Reading an antibody interface on a RelE/StbE toxin

The binder covers an N-terminal strand, the short helix after it and one face of a longer helix, a surface that mixes charged and hydrophobic side chains. The target is a type II toxin-antitoxin mRNA interferase of the RelE/StbE family from Leptolyngbyaceae, and the binder is an antibody Fv. All structures and binding changes here come from a computational model, and none has been observed experimentally.

Target: MAYRVEFKTEALAEIERLSPTNQERVLRKIRWLGDHFEQLTPQALTGNLSGLFKLRIGDYRSLYSFNDETELITIHRIGHRSGIYL

Starting design: VH: QVQLLESGGGLVQPGRSLRLSCAASGFDISEADMHWVRQPPGKGLEWVSGSYAVDGATVYADSVKGRFTISRDSAKNSLHLQMNSLRVEDTALYYCAKVGFFISSSGHLKTALDIWGQGTMVTVSS VL: AIRMTQSPSSLSASVGDRVTITCRASQSVRDYLNWYQQKPGKAPNLLIYAASNLHSGVPSRFSGSGSGTDFTLTISSLQPEDFATYYCQQDYSSLWTFGGGTKVEIK

The two are predicted to dock like this:
């Protein structure tokens, strides 16, 4: 059972700044997250990012939240691992 | 200039095997979700099999499961379909196709087959 | 597998006509419904994704609607280059299925 995926405005802008190749890599992994979410253990973040979870995409990270009742994943941020947690 | 070119089709007898190839250019096959779709002469499209880049998972239509195997060759940048125990009803033009990723007007992530090859013809007859 | 039923299987129309093609799924596919156009002797081309979103370069005379089980492709004013076969396809389940196709012919 697939979770739907939506994007916050900031995440859309971050995707648009990526090269076309990296856009596809990021979106492919995010679609995979939605398709397999019920079998995955979400990796929670702490501190000022508490309530969010991370998805690793090579050197990139996606920060997301989810709602099991609506079967929806919301992508909050997408960026390089070196700066996305700041 | 993303392109796909299928090859390996031909005329074979029932019960025999054939291996199709799909050469990719303009992108790395190891990082793409790829599918095979077939079309019997004068008939509609029928999905055959898919291969997912992220986890290497494969999926097959019930009509070919156990007989066909989809695979990738990263060194040759190609997708393959090994077709065993061929039947007359497997006669079709076989396309390979690449999954594209889209964000809908409502902000949701969606997919569709956006790049197709021209197909390679497989004829199974006595 | 989810069965996709298209109707009509064929139709004849004139340039300038409004054409409506339907696709019905045997169970809900939400908006995971794509439309493809195939001209004779050619590979299919993506026309619409997610029920209603036009693929890049697709003319605005094409539109799609529906969700759940019932979907419609509309061509508002048929052009000579639109004579083709149209297929719906669901990617809601891991077992993808196509509709049987609708052939649009010149009258």
């Amino acid at each position: 059972m697939a979770y739907r995926v939506e994007f916050k405005t900031e995440a859309l802008a971050e995707i648009e700044r990526l090269s076309p190749t990296n856009q596809e890599r990021v979106l492919r992994k995010i679609r995979w997250l939605g398709d397999h979410f019920e079998q995955l253990t979400p990796q929670a973040l702490t501190g000022n990012l508490s309530g969010l979870f991370k998805l690793r995409i090579g050197d990139y990270r996606s920060l997301y939240s989810f709602n099991d009742e609506t079967e929806l994943i919301t992508i909050h941020r997408i960026g390089h691992r070196s700066g996305i947690y700041l | 200039q993303v392109q796909l070119l299928e090859s390996g089709g031909g005329l074979v007898q029932p019960g025999r095997s054939l291996r199709l190839s799909c050469a990719a250019s303009g992108f790395d096959i190891s990082e793409a979700d790829m599918h095979w779709v077939r079309q019997p002469p004068g008939k509609g499209l029928e999905w055959v099999s898919g291969s997912y880049a992220v986890d290497g998972a494969t999926v097959y239509a019930d009509s070919v499961k156990g007989r066909f195997t989809i695979s990738r060759d990263s060194a040759k940048n190609s997708l393959h379909l090994q077709m065993n125990s061929l039947r007359v009803e497997d006669t079709a033009l076989y396309y390979c196709a690449k999954v594209g990723f889209f964000i809908s007007s409502s902000g949701h992530l969606k997919t569709a087959l956006d790049i197709w090859g021209q197909g390679t013809m497989v004829t199974v007859s006595s | 597998a989810i069965r996709m039923t298209q109707s009509p299987s064929s139709l004849s129309a004139s340039v300038g006509d409004r054409v409506t093609i339907t696709c019905r799924a045997s169970q809900s596919v939400r908006d995971y419904l794509n439309w493809y156009q195939q001209k004779p002797g050619k590979a299919p081309n993506l026309l619409i994704y997610a029920a209603s979103n036009l693929h890049s370069g697709v003319p605005s005379r094409f539109s799609g609607s529906g969700s759940g089980t019932d979907f419609t492709l509309t061509i508002s004013s048929l052009q000579p280059e639109d004579f083709a076969t149209y297929y719906c396809q669901q990617d809601y389940s891991s077992l993808w299925t196509f509709g049987g196709g609708t052939k649009v012919e010149i009258k």

Binder residues carry the prefix VH or VL, and unprefixed residues belong to the target. Numbering runs sequentially along each chain, without an antibody numbering scheme. Each variant is made from, and compared with, the best design so far, called the incumbent.

1. Problem: VH I103, in CDR-H3, rests against F7 on the strand and L12 on the short helix. What does the bulkier VH I103W do? Solution: It brings a large predicted loss. The model cannot place the antibody reliably, so there are no new contacts to read. The indole ring probably needs more room than this hydrophobic site offers.

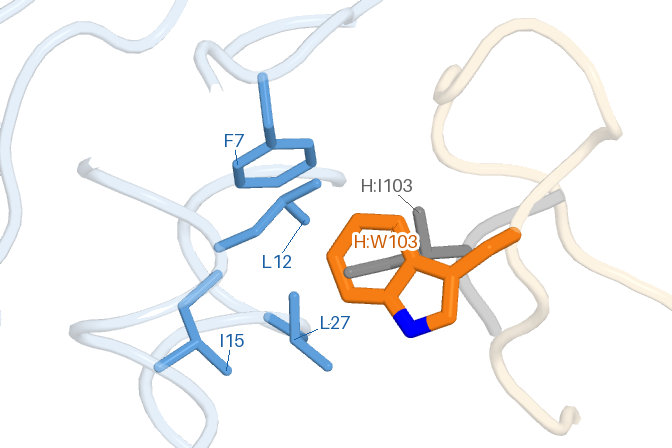
VH I103W beside F7, L12, I15 and L27, with the old side chain gray, the new one orange and target residues blue. Here and below, any dashes link polar atoms that lie close in one sampled model; some don't hold up in repeat predictions, and the text doesn't count them.

2. Problem: What if the same isoleucine, lying against F7 and L12, becomes small and polar through VH I103S? Solution: Predicted affinity decreases sharply, and the binding mode is again uncertain. Serine presumably leaves the hydrophobic surface uncovered. With tryptophan, this suggests that both size and nonpolar character matter.

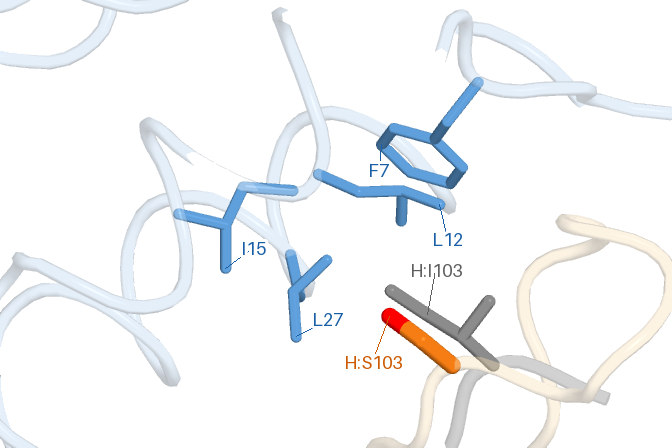
VH I103S with F7, L12, I15 and L27.

3. Problem: VH T111, in CDR-H3, lies against R31 and hydrogen-bonds to it. How does VH T111I fare without the hydroxyl? Solution: Predicted affinity is essentially unchanged, and the incumbent stays. Isoleucine keeps the contact with R31 but not the hydrogen bond, which apparently adds little or is offset by the extra nonpolar surface.

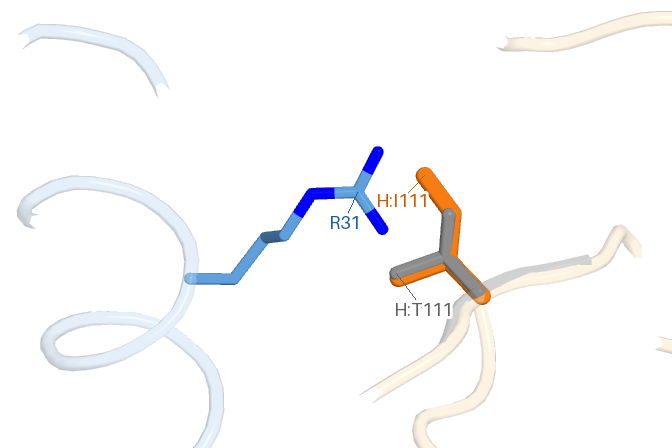
VH T111I with R31.

4. Problem: VL R30, in CDR-L1, forms a salt bridge with E71 while touching the like-charged R4. What follows from the neutral VL R30Q? Solution: There is no appreciable predicted change, so the swap is not kept. Glutamine still touches R4, and losing an attraction and a repulsion together may roughly cancel.

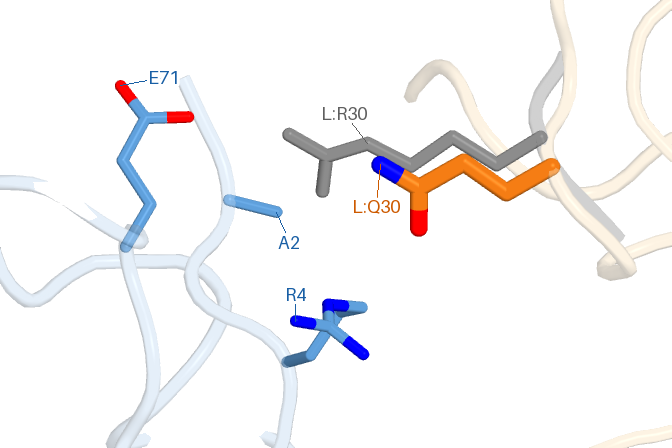
VL R30Q with A2, R4 and E71.

5. Problem: VH K98, at the base of CDR-H3, makes a salt bridge with E24 on the long helix. What is the effect of VH K98V? Solution: The predicted loss is large. Short, uncharged valine makes no lasting contact with the target. This charge pair seems important, although the lysine might also support the loop's shape.

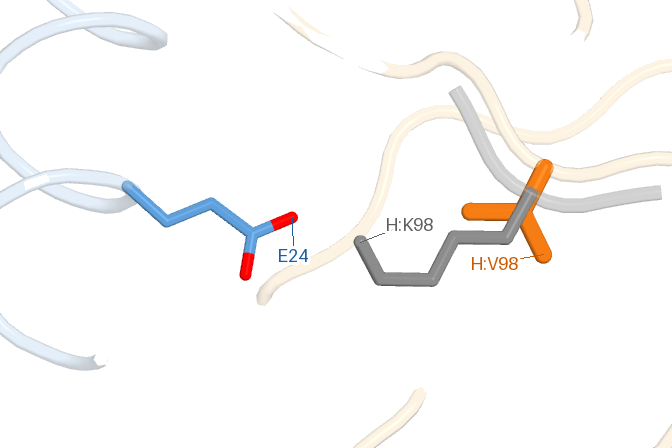
VH K98V with E24.

6. Problem: In CDR-H2, VH V54 touches R28, K29 and W32, and VH D55 lies against W32 and hydrogen-bonds to it. In CDR-H3, VH G107 pairs with F7 backbone to backbone. What do VH V54L, VH D55Y and VH G107I do together? Solution: Predicted affinity decreases. Leucine keeps valine's partners, tyrosine stays against W32 but hydrogen-bonds to K29 instead, and isoleucine preserves the backbone pairing. VH D33 even gains a salt bridge with R28. These contacts do not explain the loss, and no single swap can be blamed.

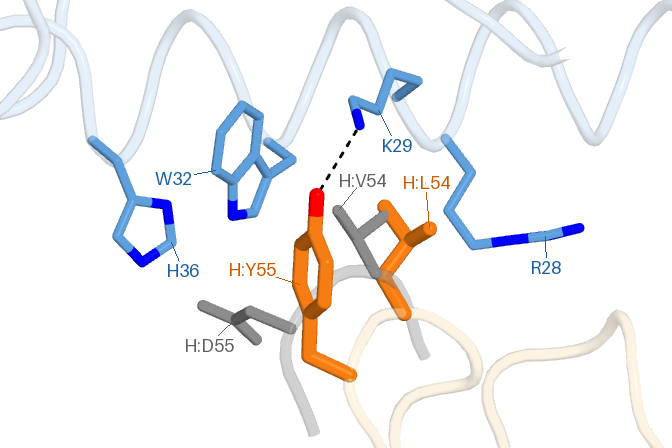
VH V54L and VH D55Y with R28, K29, W32 and H36.

7. Problem: VH D33, in CDR-H1, sits against R28. How does the design respond to VH D33T? Solution: A large predicted loss results. Threonine has no persistent contact with the target. A negative charge near R28 may matter even without a steady salt bridge.

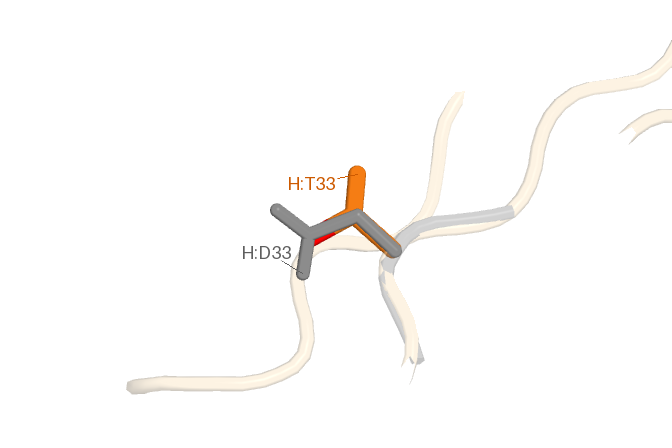
VH D33T, with the old binder laid onto the new pose and no target residue close enough to be drawn.

8. Problem: VH L109, in CDR-H3, pairs with the V5 backbone and nestles among V5, F7, L27, I30 and R31. VH V54 touches R28, K29 and W32, and VH T111 bonds to R31. What comes of combining VH V54I, VH L109F and VH T111I? Solution: Predicted affinity decreases steeply, and no trustworthy placement emerges. Since VH T111I was neutral alone, suspicion falls on the other swaps, especially a rigid ring in leucine's enclosed site, though neither is isolated.

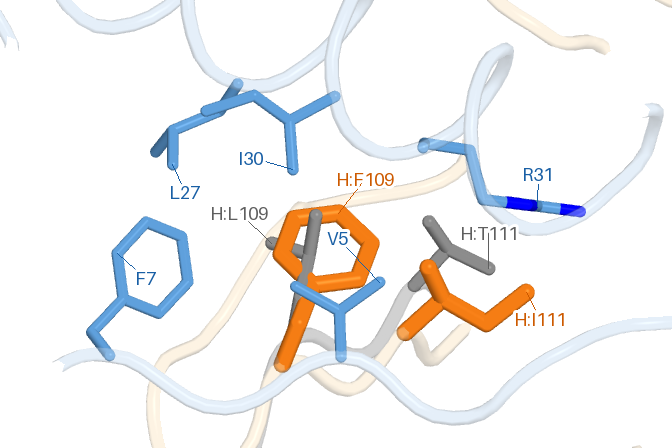
VH L109F and VH T111I with V5, F7, L27, I30 and R31.

9. Problem: VH G107 pairs with the strand, VH L109 sits between strand and long helix, and VL D91, in CDR-L3, forms a salt bridge with R31. What happens with VH G107L, VH L109Y and VL D91G? Solution: This variant shows a large predicted loss, with its position on the target unresolved. Crowding by another aromatic ring at VH 109 is plausible, but so is harm from removing the salt bridge, and the effects cannot be separated.

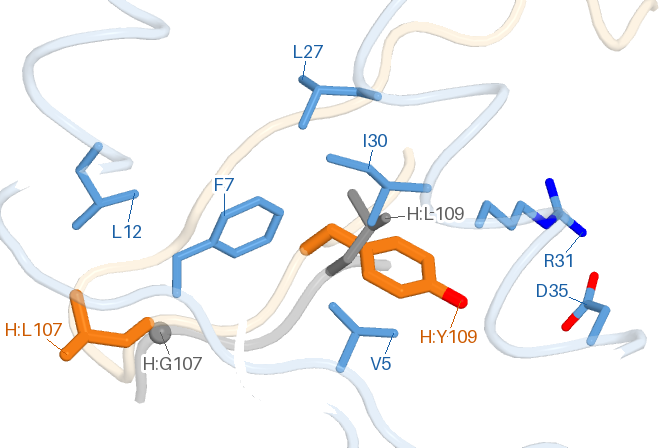
VH L109Y and VH G107L with V5, F7, L12, L27, I30, R31 and D35.

10. Problem: VH I103 and VH L109 cover the hydrophobic patch around F7, while VL Y32, in CDR-L1, only grazes Y3, R4 and R31. What do the aliphatic swaps VH I103V, VH L109I and VL Y32V yield? Solution: Predicted affinity decreases greatly. VH V103 meets L27 instead of F7 and L12, VH I109 loses V5 and its backbone bond, and VL V32 has no stable target contact. Farther off, VH D33 leaves R28, VH V54 leaves K29, VH D55 loses its bond to W32, and VH D114 nears the like-charged E24. The whole antibody seems to shift, suggesting that shape matters beyond hydrophobicity, though the cause is not isolated.

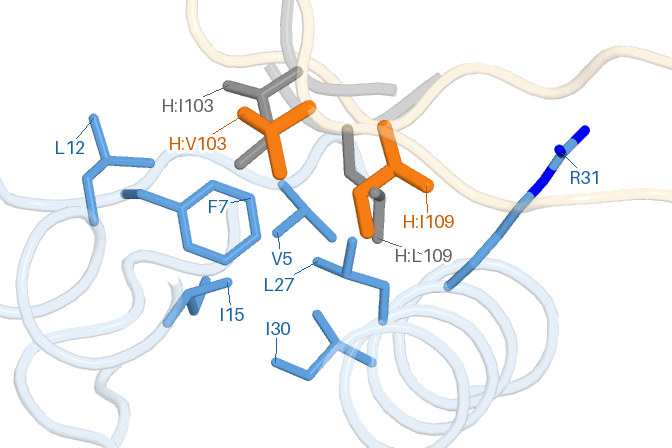
VH L109I and VH I103V with V5, F7, L12, I15, L27, I30 and R31.

11. Problem: VH H108 lies against E6, between the CDR-H3 residues that pair with the strand. What does VH H108V do? Solution: It gives a predicted gain and becomes the incumbent. Valine touches R4 instead, while VL R30 loses its contact with R4. Valine's preference for extended backbones may help, as may eased crowding between the arginines, but the contacts do not settle the reason.

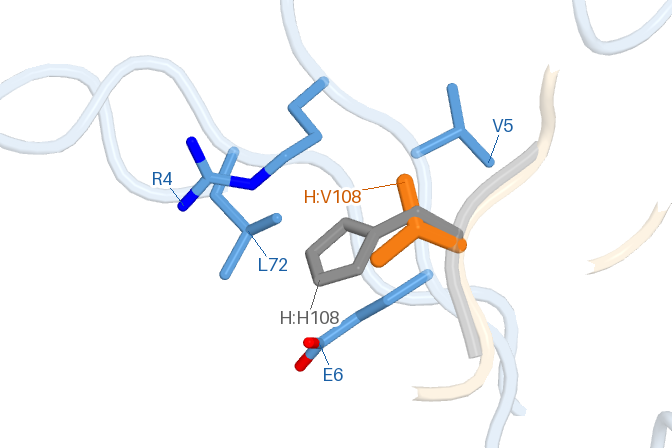
VH H108V with R4, V5, E6 and L72.

12. Problem: VH V54 presents a nonpolar side chain to R28, K29 and W32. How does the charged VH V54D compare? Solution: Predicted affinity increases, and the swap is carried forward with VH V108. Aspartate stays against R28 and W32 and forms a salt bridge with R28. VH E31 also gains a bridge to R28, while VH D55 loses its hydrogen bond to W32. In this setting, added negative charge probably suits the basic face of the helix.

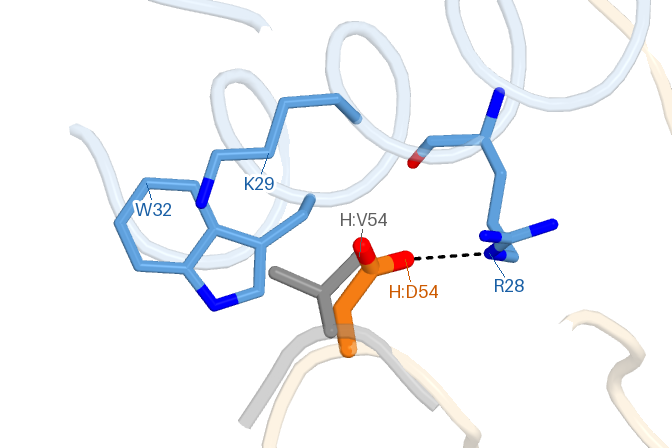
VH V54D with R28, K29 and W32.

13. Problem: In the incumbent, VH G107 pairs with the F7 backbone, VH V108 only brushes R4, V5 and E6, and VH T111 brushes R31. What do VH G107Y, VH V108R and VH T111R produce? Solution: The result is a predicted gain, and all three swaps enter the incumbent. Tyrosine keeps the backbone bond and reaches L12. VH R108 lies along R4, V5 and E6, forming a salt bridge with E6, and VH R111 lies against R31 and bridges to D35. VH I103 adds L27 and VH L109 gains a backbone hydrogen bond to R31, while VH F101 leaves E24. Longer side chains appear to reach enough new partners to outweigh the like charges of R4 and R31, but the credit belongs to the set.

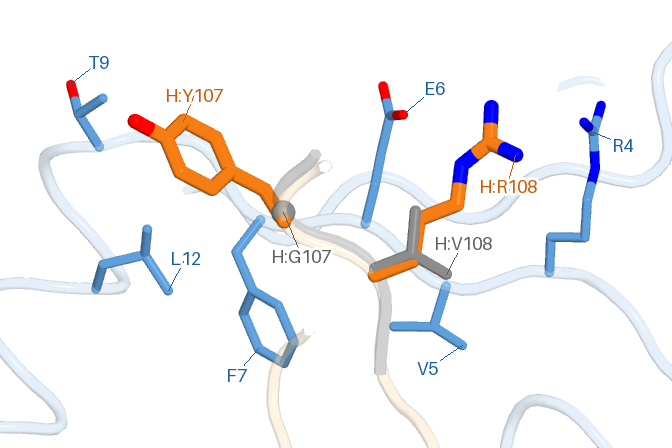
VH G107Y and VH V108R with R4, V5, E6, F7, T9 and L12.

14. Problem: VH D54 now touches R28, K29 and W32 and keeps its salt bridge with R28. What does reverting it with VH D54V do? Solution: Predicted affinity holds about level, and the incumbent retains aspartate. Valine touches the same residues without the bridge, and VH I103 loses L27. The benefit of aspartate thus seems to depend on context, perhaps mattering less once CDR-H3 has more partners.

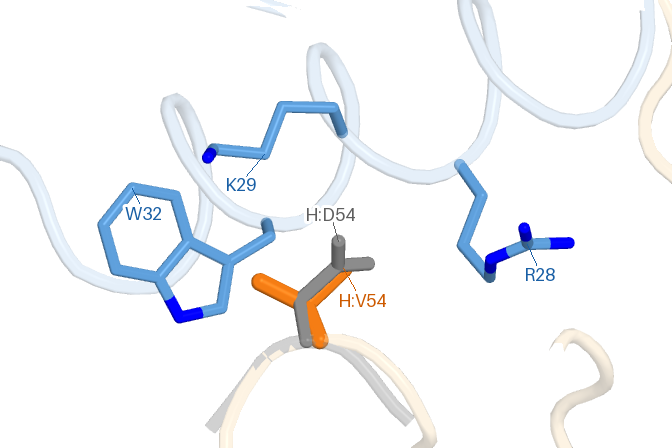
VH D54V with R28, K29 and W32.

15. Problem: VH Y107 pairs with the F7 backbone and rests on L12. What changes with VH Y107R? Solution: Neither a gain nor a loss is predicted, so tyrosine stays. Arginine keeps both interactions and adds a hydrogen bond to the F7 backbone, while VH I103 loses L27. Its long aliphatic stem can probably cover L12 much as the ring does.

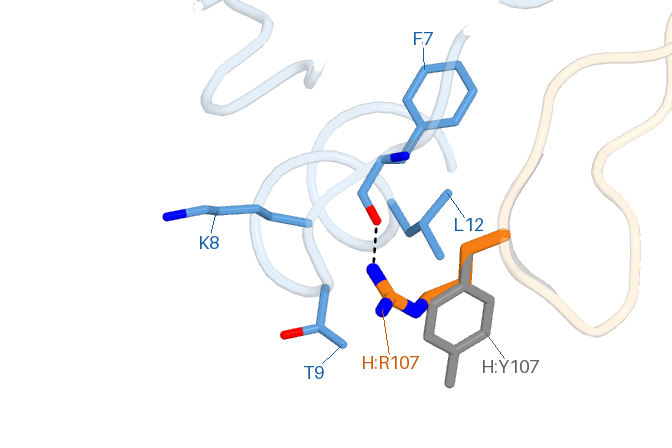
VH Y107R with F7, K8, T9 and L12.

The best design overall is variant 13, which differs from the start by VH V54D, VH G107Y, VH H108R and VH T111R. Its predicted gain over the start is large, and its interface is modelled with confidence.

Final design: VH: QVQLLESGGGLVQPGRSLRLSCAASGFDISEADMHWVRQPPGKGLEWVSGSYADDGATVYADSVKGRFTISRDSAKNSLHLQMNSLRVEDTALYYCAKVGFFISSSYRLKRALDIWGQGTMVTVSS VL: AIRMTQSPSSLSASVGDRVTITCRASQSVRDYLNWYQQKPGKAPNLLIYAASNLHSGVPSRFSGSGSGTDFTLTISSLQPEDFATYYCQQDYSSLWTFGGGTKVEIK

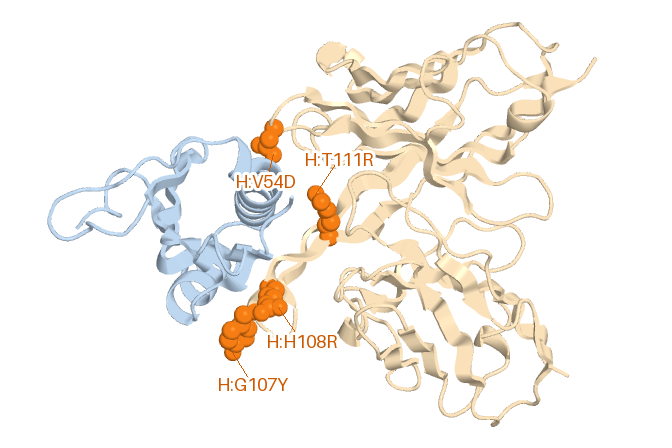
The final complex, with the target pale blue, the binder pale orange and side chains that differ from the start as orange spheres.

The predictions favor a CDR-H3 that pairs with the target's strand through the backbones of VH 107 and VH 109 and fits closely over the neighboring hydrophobic patch. That means isoleucine at VH 103 against F7 and L12, and leucine at VH 109 among V5, F7, L27, I30 and R31. VH F101, never varied, adds cover along the long helix. Around this core, the model prefers lysine at VH 98 for E24 and aspartate at VH 33 beside R28.

The rim is more permissive. Tyrosine or arginine serves at VH 107, aspartate at VH 54 helps in one setting and is neutral in another, and arginines at VH 108 and VH 111 reach E6 and D35 as part of a favorable combination. The predictions argue against very bulky or small polar residues at VH 103 and against removing the charges at VH 33 and VH 98. Replacing VH L109 also looks risky, although it is only tested alongside other swaps.